Designing a minibinder for a DUF6673 family protein

The target is a DUF6673 family protein from Bacillota.

Target sequence: MILKLNDTEIELDFDICEPDTLEKYEKSLDKVIEKTTFNEKDKLSTSEKVRIQCLAVFEFFDSVFGEGSKEDIFGEKVNLRDCLIAFNQVIEEAARQNKEIEELTNKYTPNRAQRRHKKNVGV

Starting binder sequence: DDIEILVRLFSLLLSIIKMVRKIIKRLRKNGGGSEDDEELRFILRILKEGIAAVPRELTRVIERSEKKQ

Backbone model:
Amino acid sequence: MILKLNDTEIELDFDICEPDTLEKYEKSLDKVIEKTTFNEKDKLSTSEKVRIQCLAVFEFFDSVFGEGSKEDIFGEKVNLRDCLIAFNQVIEEAARQNKEIEELTNKYTPNRAQRRHKKNVGV
Amino acid sequence: DDIEILVRLFSLLLSIIKMVRKIIKRLRKNGGGSEDDEELRFILRILKEGIAAVPRELTRVIERSEKKQ
Repeated sequence: MILKLNDTEIELDFDICEPDTLEKYEKSLDKVIEKTTFNEKDKLSTSEKVRIQCLAVFEFFDSVFGEGSKEDIFGEKVNLRDCLIAFNQVIEEAARQNKEIEELTNKYTPNRAQRRHKKNVGV
Repeated sequence: DDIEILVRLFSLLLSIIKMVRKIIKRLRKNGGGSEDDEELRFILRILKEGIAAVPRELTRVIERSEKKQ
């Protein structure tokens, strides 16, 4: 996939048909969700929430794409906008790949109407 | 506050992703033959549309925030 951030394009190997990639993606998502689940009782400031969310995204990229990926993509900056732009692109790409798999599965799965039509034509 | 909105939208996206993954895991475990599976597939369809919608709203808020300065 091509990650677009701050006028830069970065090529990342991301194919959810690969078992190792899918496992890393799913496990890394679980960690992001766990680390960023805020309770109103915790009384975190906006700045603290931003930091927690950015750090979670950094760990996500290192886990999915390999150690050092966070530095290659984000550098030394802790910036919520950059983190969300990059993270959204991975989520959208995963959704796109899932939809492509679903469409291929539906294309090769005969339905009753299609089978009836082929049967009639073949006679 | 636009920053607080971004924080909340990200949290919402992650909550939807969590629900989608739980439903998919349940459907794979069940083998796809029960009446409960049909209800889960309906809910999954709705939640997948939410996953497409929330990133669009995040992008719109980010772009609006950049124009405001």

Every structure here is a computed model of target and binder together, and every binding outcome is a prediction, not a measurement.

How would p.Leu14Ile with p.Glu66Asp change the starting binder's engagement with the target? Leu14, in the binder's first helix, rests against target Val32, Ile33, Thr36 and Phe87; Glu66, in its second, has no steady partner.

Prediction: Engagement strengthens, and this variant becomes the current lead. Ile14 keeps target Ile33 and Phe87, while binder Phe10 picks up target Val32. The branched side chain may let its neighbors settle better, though neither mutation is tested alone.

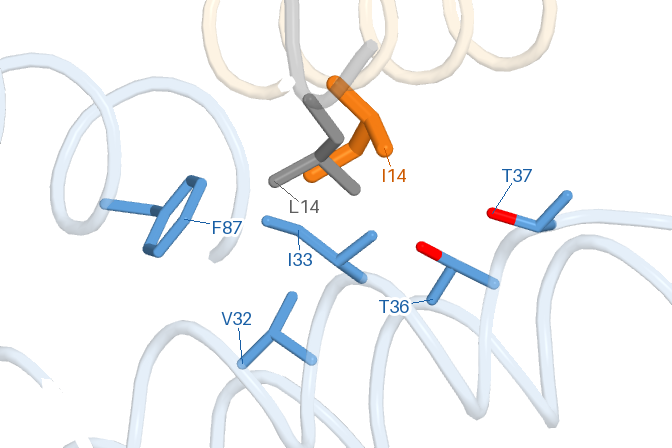
The p.Leu14Ile site, with the old side chain gray, the new one orange, and target residues including Val32, Ile33 and Phe87 blue. Here and below, any dashes link polar atoms that lie close in one sampled model; the description keeps to bonds found in a majority of the models.

Do p.Val7Ile, p.Arg21Lys and p.Ile51Val give the target a stronger partner? In the first helix, Val7 touches target Lys49 and Gln53, and Arg21 forms salt bridges with target Glu26 and Asp30. Second-helix Ile51 meets target Ile91.

Prediction: No, a roughly equivalent one, so the lead stands. Ile7 adds target Thr46 and Val50, but Lys21 gives up target Glu26. Gains and losses may cancel.

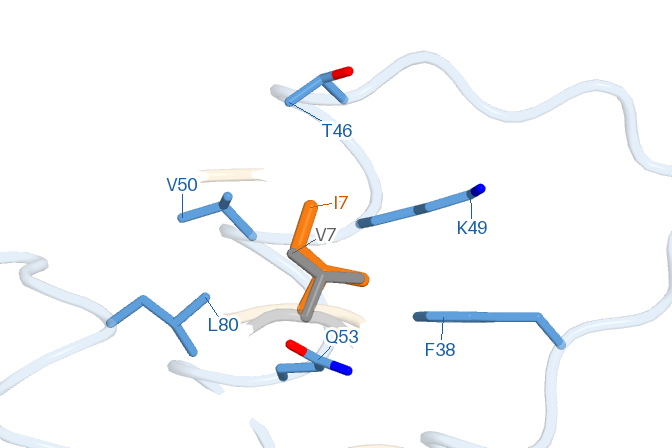
Binder p.Val7Ile among target Thr46, Lys49, Val50 and Gln53.

Do p.Ile17Leu and p.Arg21Gln damage binding? First-helix Ile17 lies against target Leu29, Phe87 and Ile91, a turn away from binder Arg21 and its salt bridges.

Prediction: They don't; binding is stable, and the lead stays. Leu17 still reaches target Phe87 and Ile91, and Gln21 hydrogen-bonds to target Asp30, suggesting that a neutral polar group can serve here.

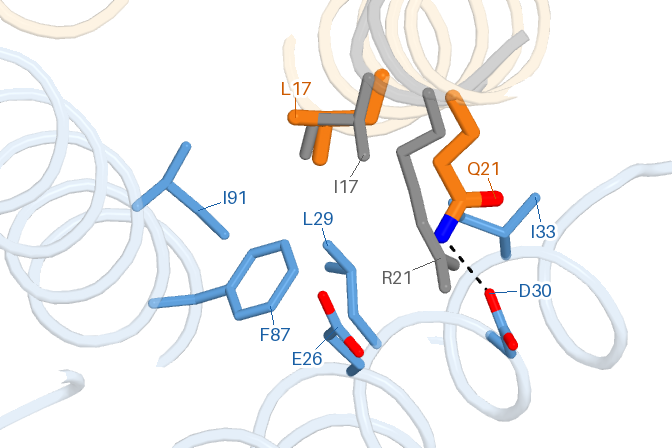
Binder p.Ile17Leu and p.Arg21Gln with target Glu26, Asp30, Phe87 and Ile91.

What does p.Ser11Glu do to binding? First-helix Ser11 hydrogen-bonds to target Gln53.

Prediction: Binding is essentially unchanged, and the mutation is set aside. Glu11 touches target Phe38 and forms a salt bridge with target Lys49, apparently a fair trade for the hydrogen bond.

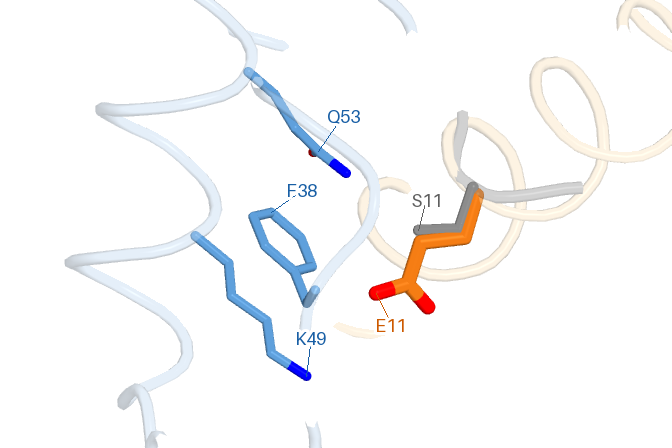
Binder p.Ser11Glu beside target Phe38, Lys49 and Gln53.

How would p.Glu4Leu, p.Phe10Asn and p.Leu13Phe, all in the first helix, change engagement? Glu4 hydrogen-bonds to target Thr46, and Leu13 touches target Phe87 and Asn88. Phe10 nestles among target Val32, Thr36, Gln53, Val57, Leu84 and Phe87.

Prediction: Engagement weakens sharply, and the model finds no reliable placement for the binder. Small, polar asparagine probably suits that largely hydrophobic pocket poorly, although the other mutations may contribute.

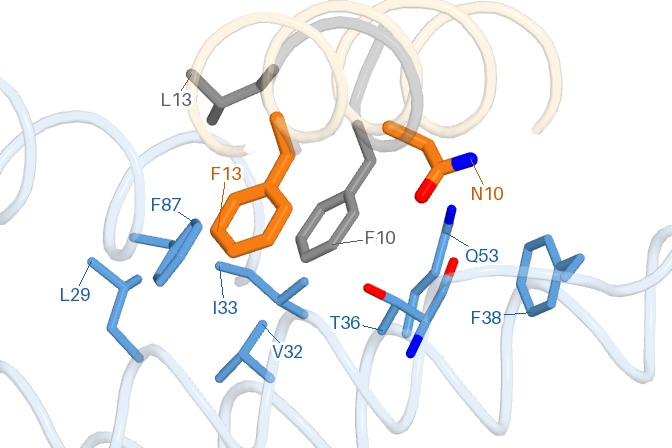
Binder p.Phe10Asn and p.Leu13Phe, overlaid on the earlier pose, with target Val32, Gln53 and Phe87.

Does p.Val20Leu make a stronger partner than the current lead? First-helix Val20 has no lasting contact with the target.

Prediction: No, a comparable one, so valine stays. Leucine finds no steady contact either, which may be why its extra bulk matters little.

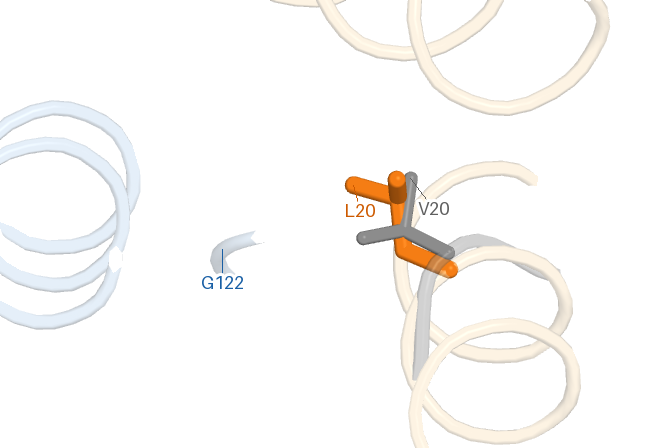
Binder p.Val20Leu near target Gly122, with the old binder overlaid on the new pose.

Is binding damaged by p.Arg21Tyr with p.Val54Gln? Binder Arg21 pairs with target Glu26 and Asp30, while second-helix Val54 leans on target Asn88.

Prediction: It is; binding suffers greatly, and the docking is too uncertain to show new contacts. Lost charge alone seems an unlikely cause, since glutamine is tolerated at binder position 21. The bulky ring or the change at 54 could be responsible.

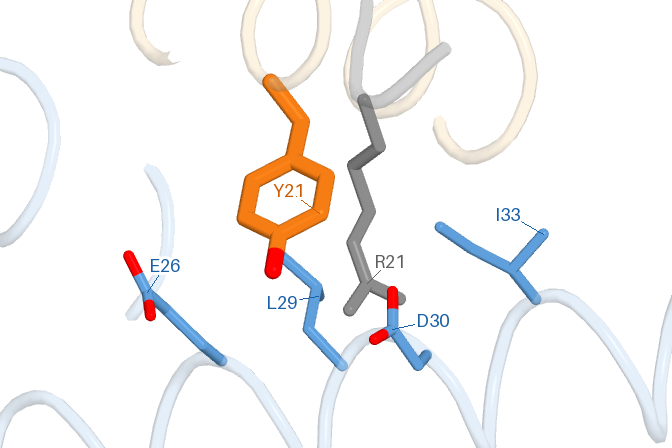
Binder p.Arg21Tyr with target Glu26, Leu29, Asp30 and Ile33.

What do p.Ile51Ala and p.Leu58Asn do to binding? On the second helix, Ile51 covers target Ile91, and Leu58 covers target Leu84 and Ile85.

Prediction: They impair it severely, leaving no dependable bound arrangement. Shrinking one side chain and making the other polar plausibly strips this helix of its hydrophobic grip.

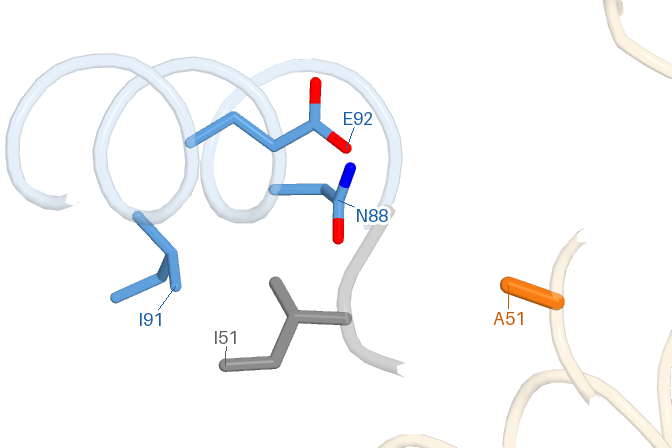
Binder p.Ile51Ala, overlaid on the earlier pose, with target Asn88, Ile91 and Glu92.

How would p.Leu58Val alone change engagement at that same patch, target Leu84 and Ile85?

Prediction: Engagement strengthens, and the variant becomes the current lead. Val58 keeps both partners, while binder Ile3 gains target Val50 and Leu80, and binder Ile17 gains target Val123. A shorter side chain that remains hydrophobic may let the whole binder seat better.

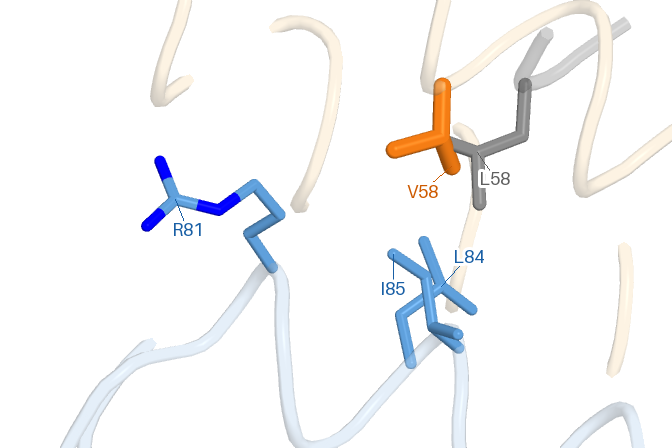
Binder p.Leu58Val beside target Arg81, Leu84 and Ile85.

Would p.Ile3Thr, p.Ile5Gln and p.Pro55Ile offer the target a stronger partner? Early in the first helix, Ile3 touches target Val50 and Leu80, and Ile5 has no steady partner. Second-helix Pro55 only grazes target Asn88 and Glu92.

Prediction: Yes, a far stronger one, and all three mutations enter the current lead. Ile55 presses against target Asn88, Ile91 and Glu92, whereas Thr3 makes faint contact and Gln5 nothing steady. Replacing proline may both regularize the helix and fill out the interface, but its share of the gain is not isolated.

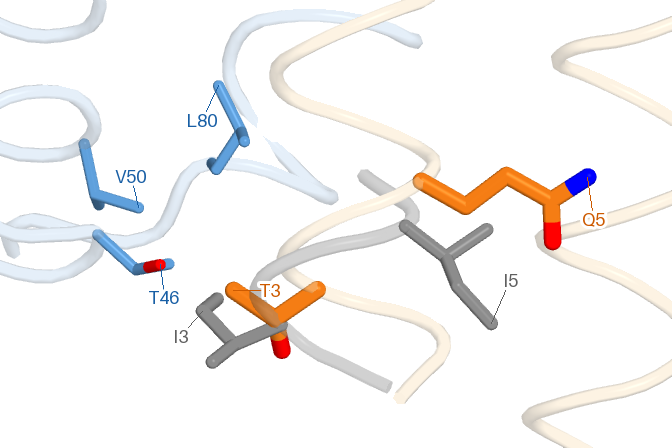
Binder p.Ile3Thr and p.Ile5Gln with target Thr46, Val50 and Leu80.

Does the charge reversal p.Lys18Glu harm binding? First-helix Lys18 lies along target Ile33.

Prediction: It doesn't; binding holds steady, and the lead keeps lysine. Glu18 touches the same residue, suggesting that this contact relies on the side chain's carbon stem more than its charge.

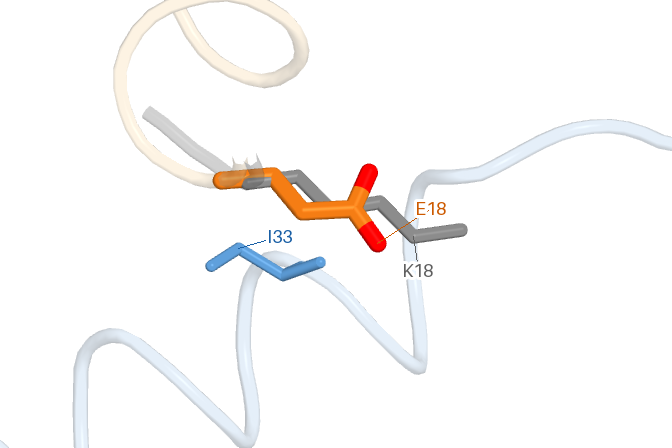
Binder p.Lys18Glu next to target Ile33.

What happens to binding with p.Phe10Gln and p.Arg28Ala? Binder Phe10 now sits among target Gln53, Val57, Leu84 and Phe87, and first-helix Arg28 forms a salt bridge with target Glu26.

Prediction: Binding is badly impaired. Gln10 loses target Val57 and Phe87, and Ala28 cannot make the salt bridge. An underfilled pocket would fit the earlier asparagine result, though either mutation may matter.

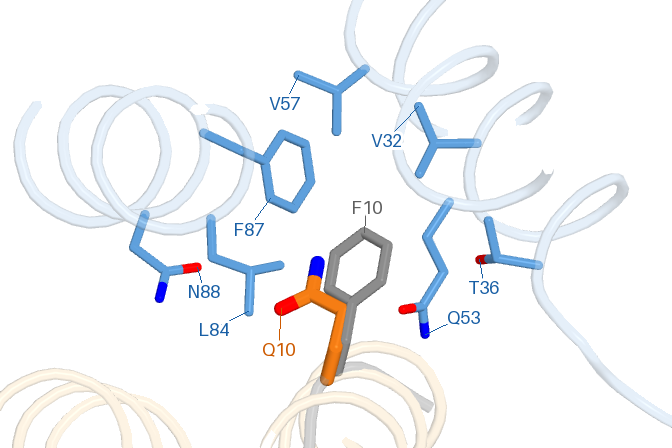
Binder p.Phe10Gln among target Gln53, Val57, Leu84 and Phe87.

How would p.Leu6Trp, p.Leu13Ile and p.Leu27Met alter engagement? Along the first helix, Leu6 meets target Leu84, Leu13 meets target Phe87, and Leu27 has no regular contact.

Prediction: Engagement weakens greatly. Trp6 spreads over target Leu80, Arg81 and Leu84, but binder Ile13 loses target Phe87, and binder Ile62 loses target Arg81. The large ring may gain its contacts at its neighbors' expense.

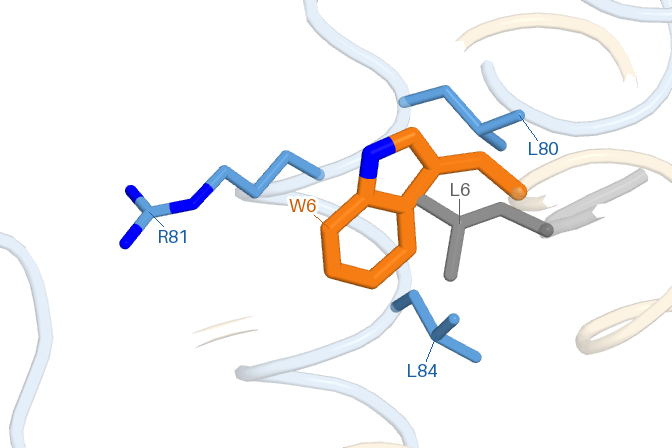
Binder p.Leu6Trp beside target Leu80, Arg81 and Leu84.

Do p.Phe10Trp, p.Ser11Leu and p.Ile51Lys yield a stronger partner? Binder Phe10 occupies its pocket, Ser11 bonds to target Gln53, and Ile51 now touches target Val123.

Prediction: No, a much weaker one. Trp10 retains the pocket contacts and adds target Val32, so its contacts don't explain the drop. Leu11 forfeits the hydrogen bond, and Lys51 brings a charge beside hydrophobic target Ile91; either could be costly.

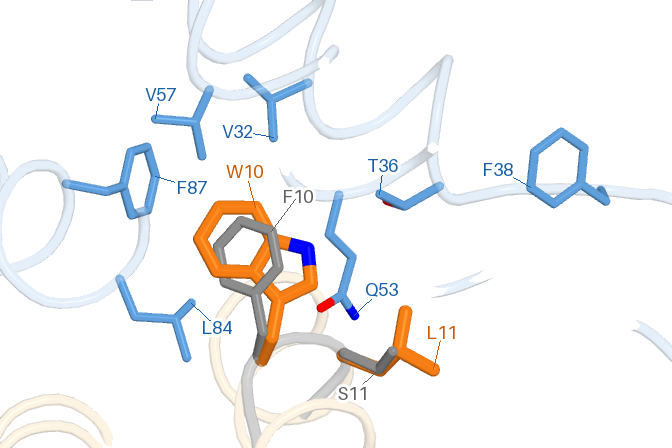
Binder p.Phe10Trp and p.Ser11Leu with target Val32, Gln53, Leu84 and Phe87.

Do p.Thr3Tyr and p.Leu44Gln damage binding? Binder Thr3 just brushes target Thr46, Val50 and Leu80, and second-helix Leu44 scarcely reaches target Asn120.

Prediction: They do; binding suffers heavily. Tyr3 rests on target Val50 and Gln44 hydrogen-bonds to target Glu102, but the binder shifts, and its Lys25 loses a salt bridge with target Asp30. The new contacts may come at the price of a poorer overall fit.

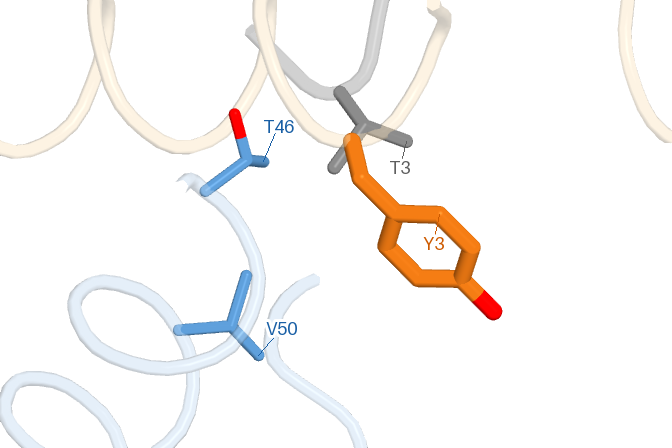
Binder p.Thr3Tyr near target Thr46 and Val50.

What does p.Lys48Met do to binding? Second-helix Lys48 hydrogen-bonds to target Asn120 and the backbone of target Gly122.

Prediction: Binding stays about the same, and the lead is retained. Met48 lies against target Gly122 and Val123, so nonpolar contact seems to compensate for the lost bonds.

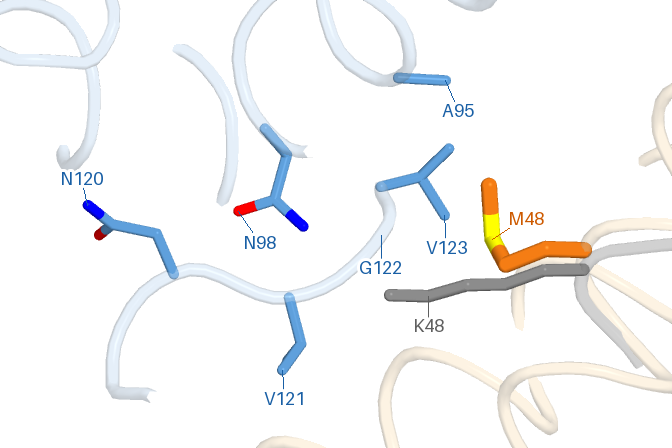
Binder p.Lys48Met with target Asn120, Gly122 and Val123.

How would p.Leu6Ile, p.Arg21Ser and p.Ile62Val change engagement? Binder Leu6 touches target Leu84, Arg21 pairs with target Glu26 and Asp30, and second-helix Ile62 meets target Arg81 and Ile85.

Prediction: Engagement weakens markedly. Ile6 moves to target Leu80, and Ser21 hardly reaches target Asp30. Val62 keeps its partners, but binder Asp66 loses its salt bridge with target Arg81. Serine may be too short where lysine and glutamine suffice, though the three effects cannot be separated.

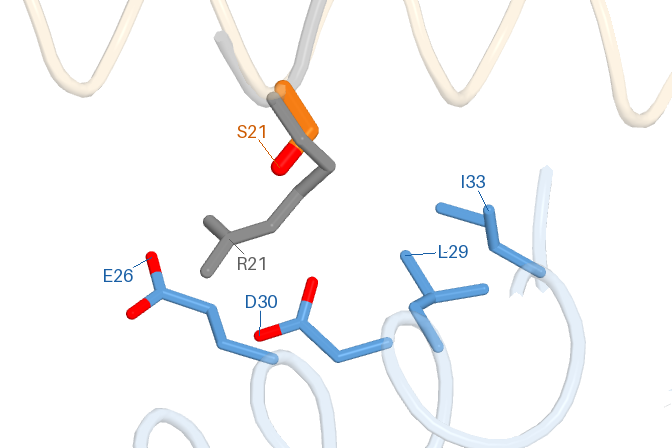
Binder p.Arg21Ser with target Glu26, Leu29, Asp30 and Ile33.

The best design overall carries p.Ile3Thr, p.Ile5Gln, p.Leu14Ile, p.Pro55Ile, p.Leu58Val and p.Glu66Asp. Its interface is modeled with confidence, and it is predicted to bind far better than the starting binder.

Final binder sequence: DDTEQLVRLFSLLISIIKMVRKIIKRLRKNGGGSEDDEELRFILRILKEGIAAVIREVTRVIERSDKKQ

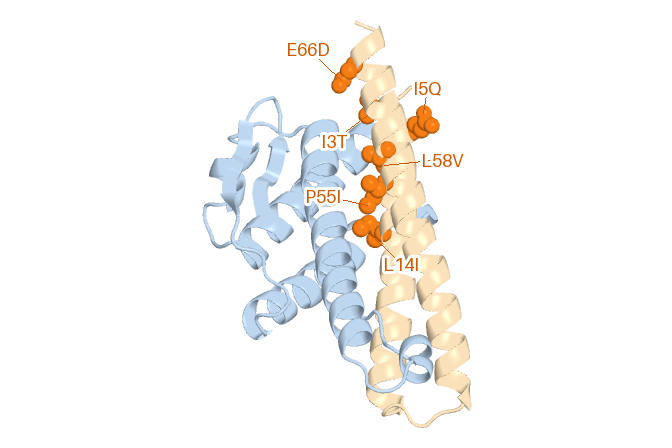
The final complex, with the target pale blue, the binder pale orange, and side chains that differ from the start as orange spheres.

So what does this target want? On the binder's first helix, the predictions favor a hydrophobic stripe: Phe10 against target Val57, Leu84 and Phe87, flanked by aliphatic residues at 6, 7, 13, 14 and 17. Beside it, they favor a long polar or basic residue at binder position 21, facing target Asp30, and accept serine or glutamate at 11. On the second helix, they favor branched hydrophobic residues at 51, 55, 58 and 62, notably valine at 58, together covering target Leu84, Ile85, Ile91 and Val123. Binder positions 18, 20 and 48 appear more forgiving.

The predictions argue against polar residues at binder positions 10 and 58, alanine or lysine at 51, serine or tyrosine at 21, and large rings at 3 and 6. Each warning comes from variants with several mutations, so each remains an inference.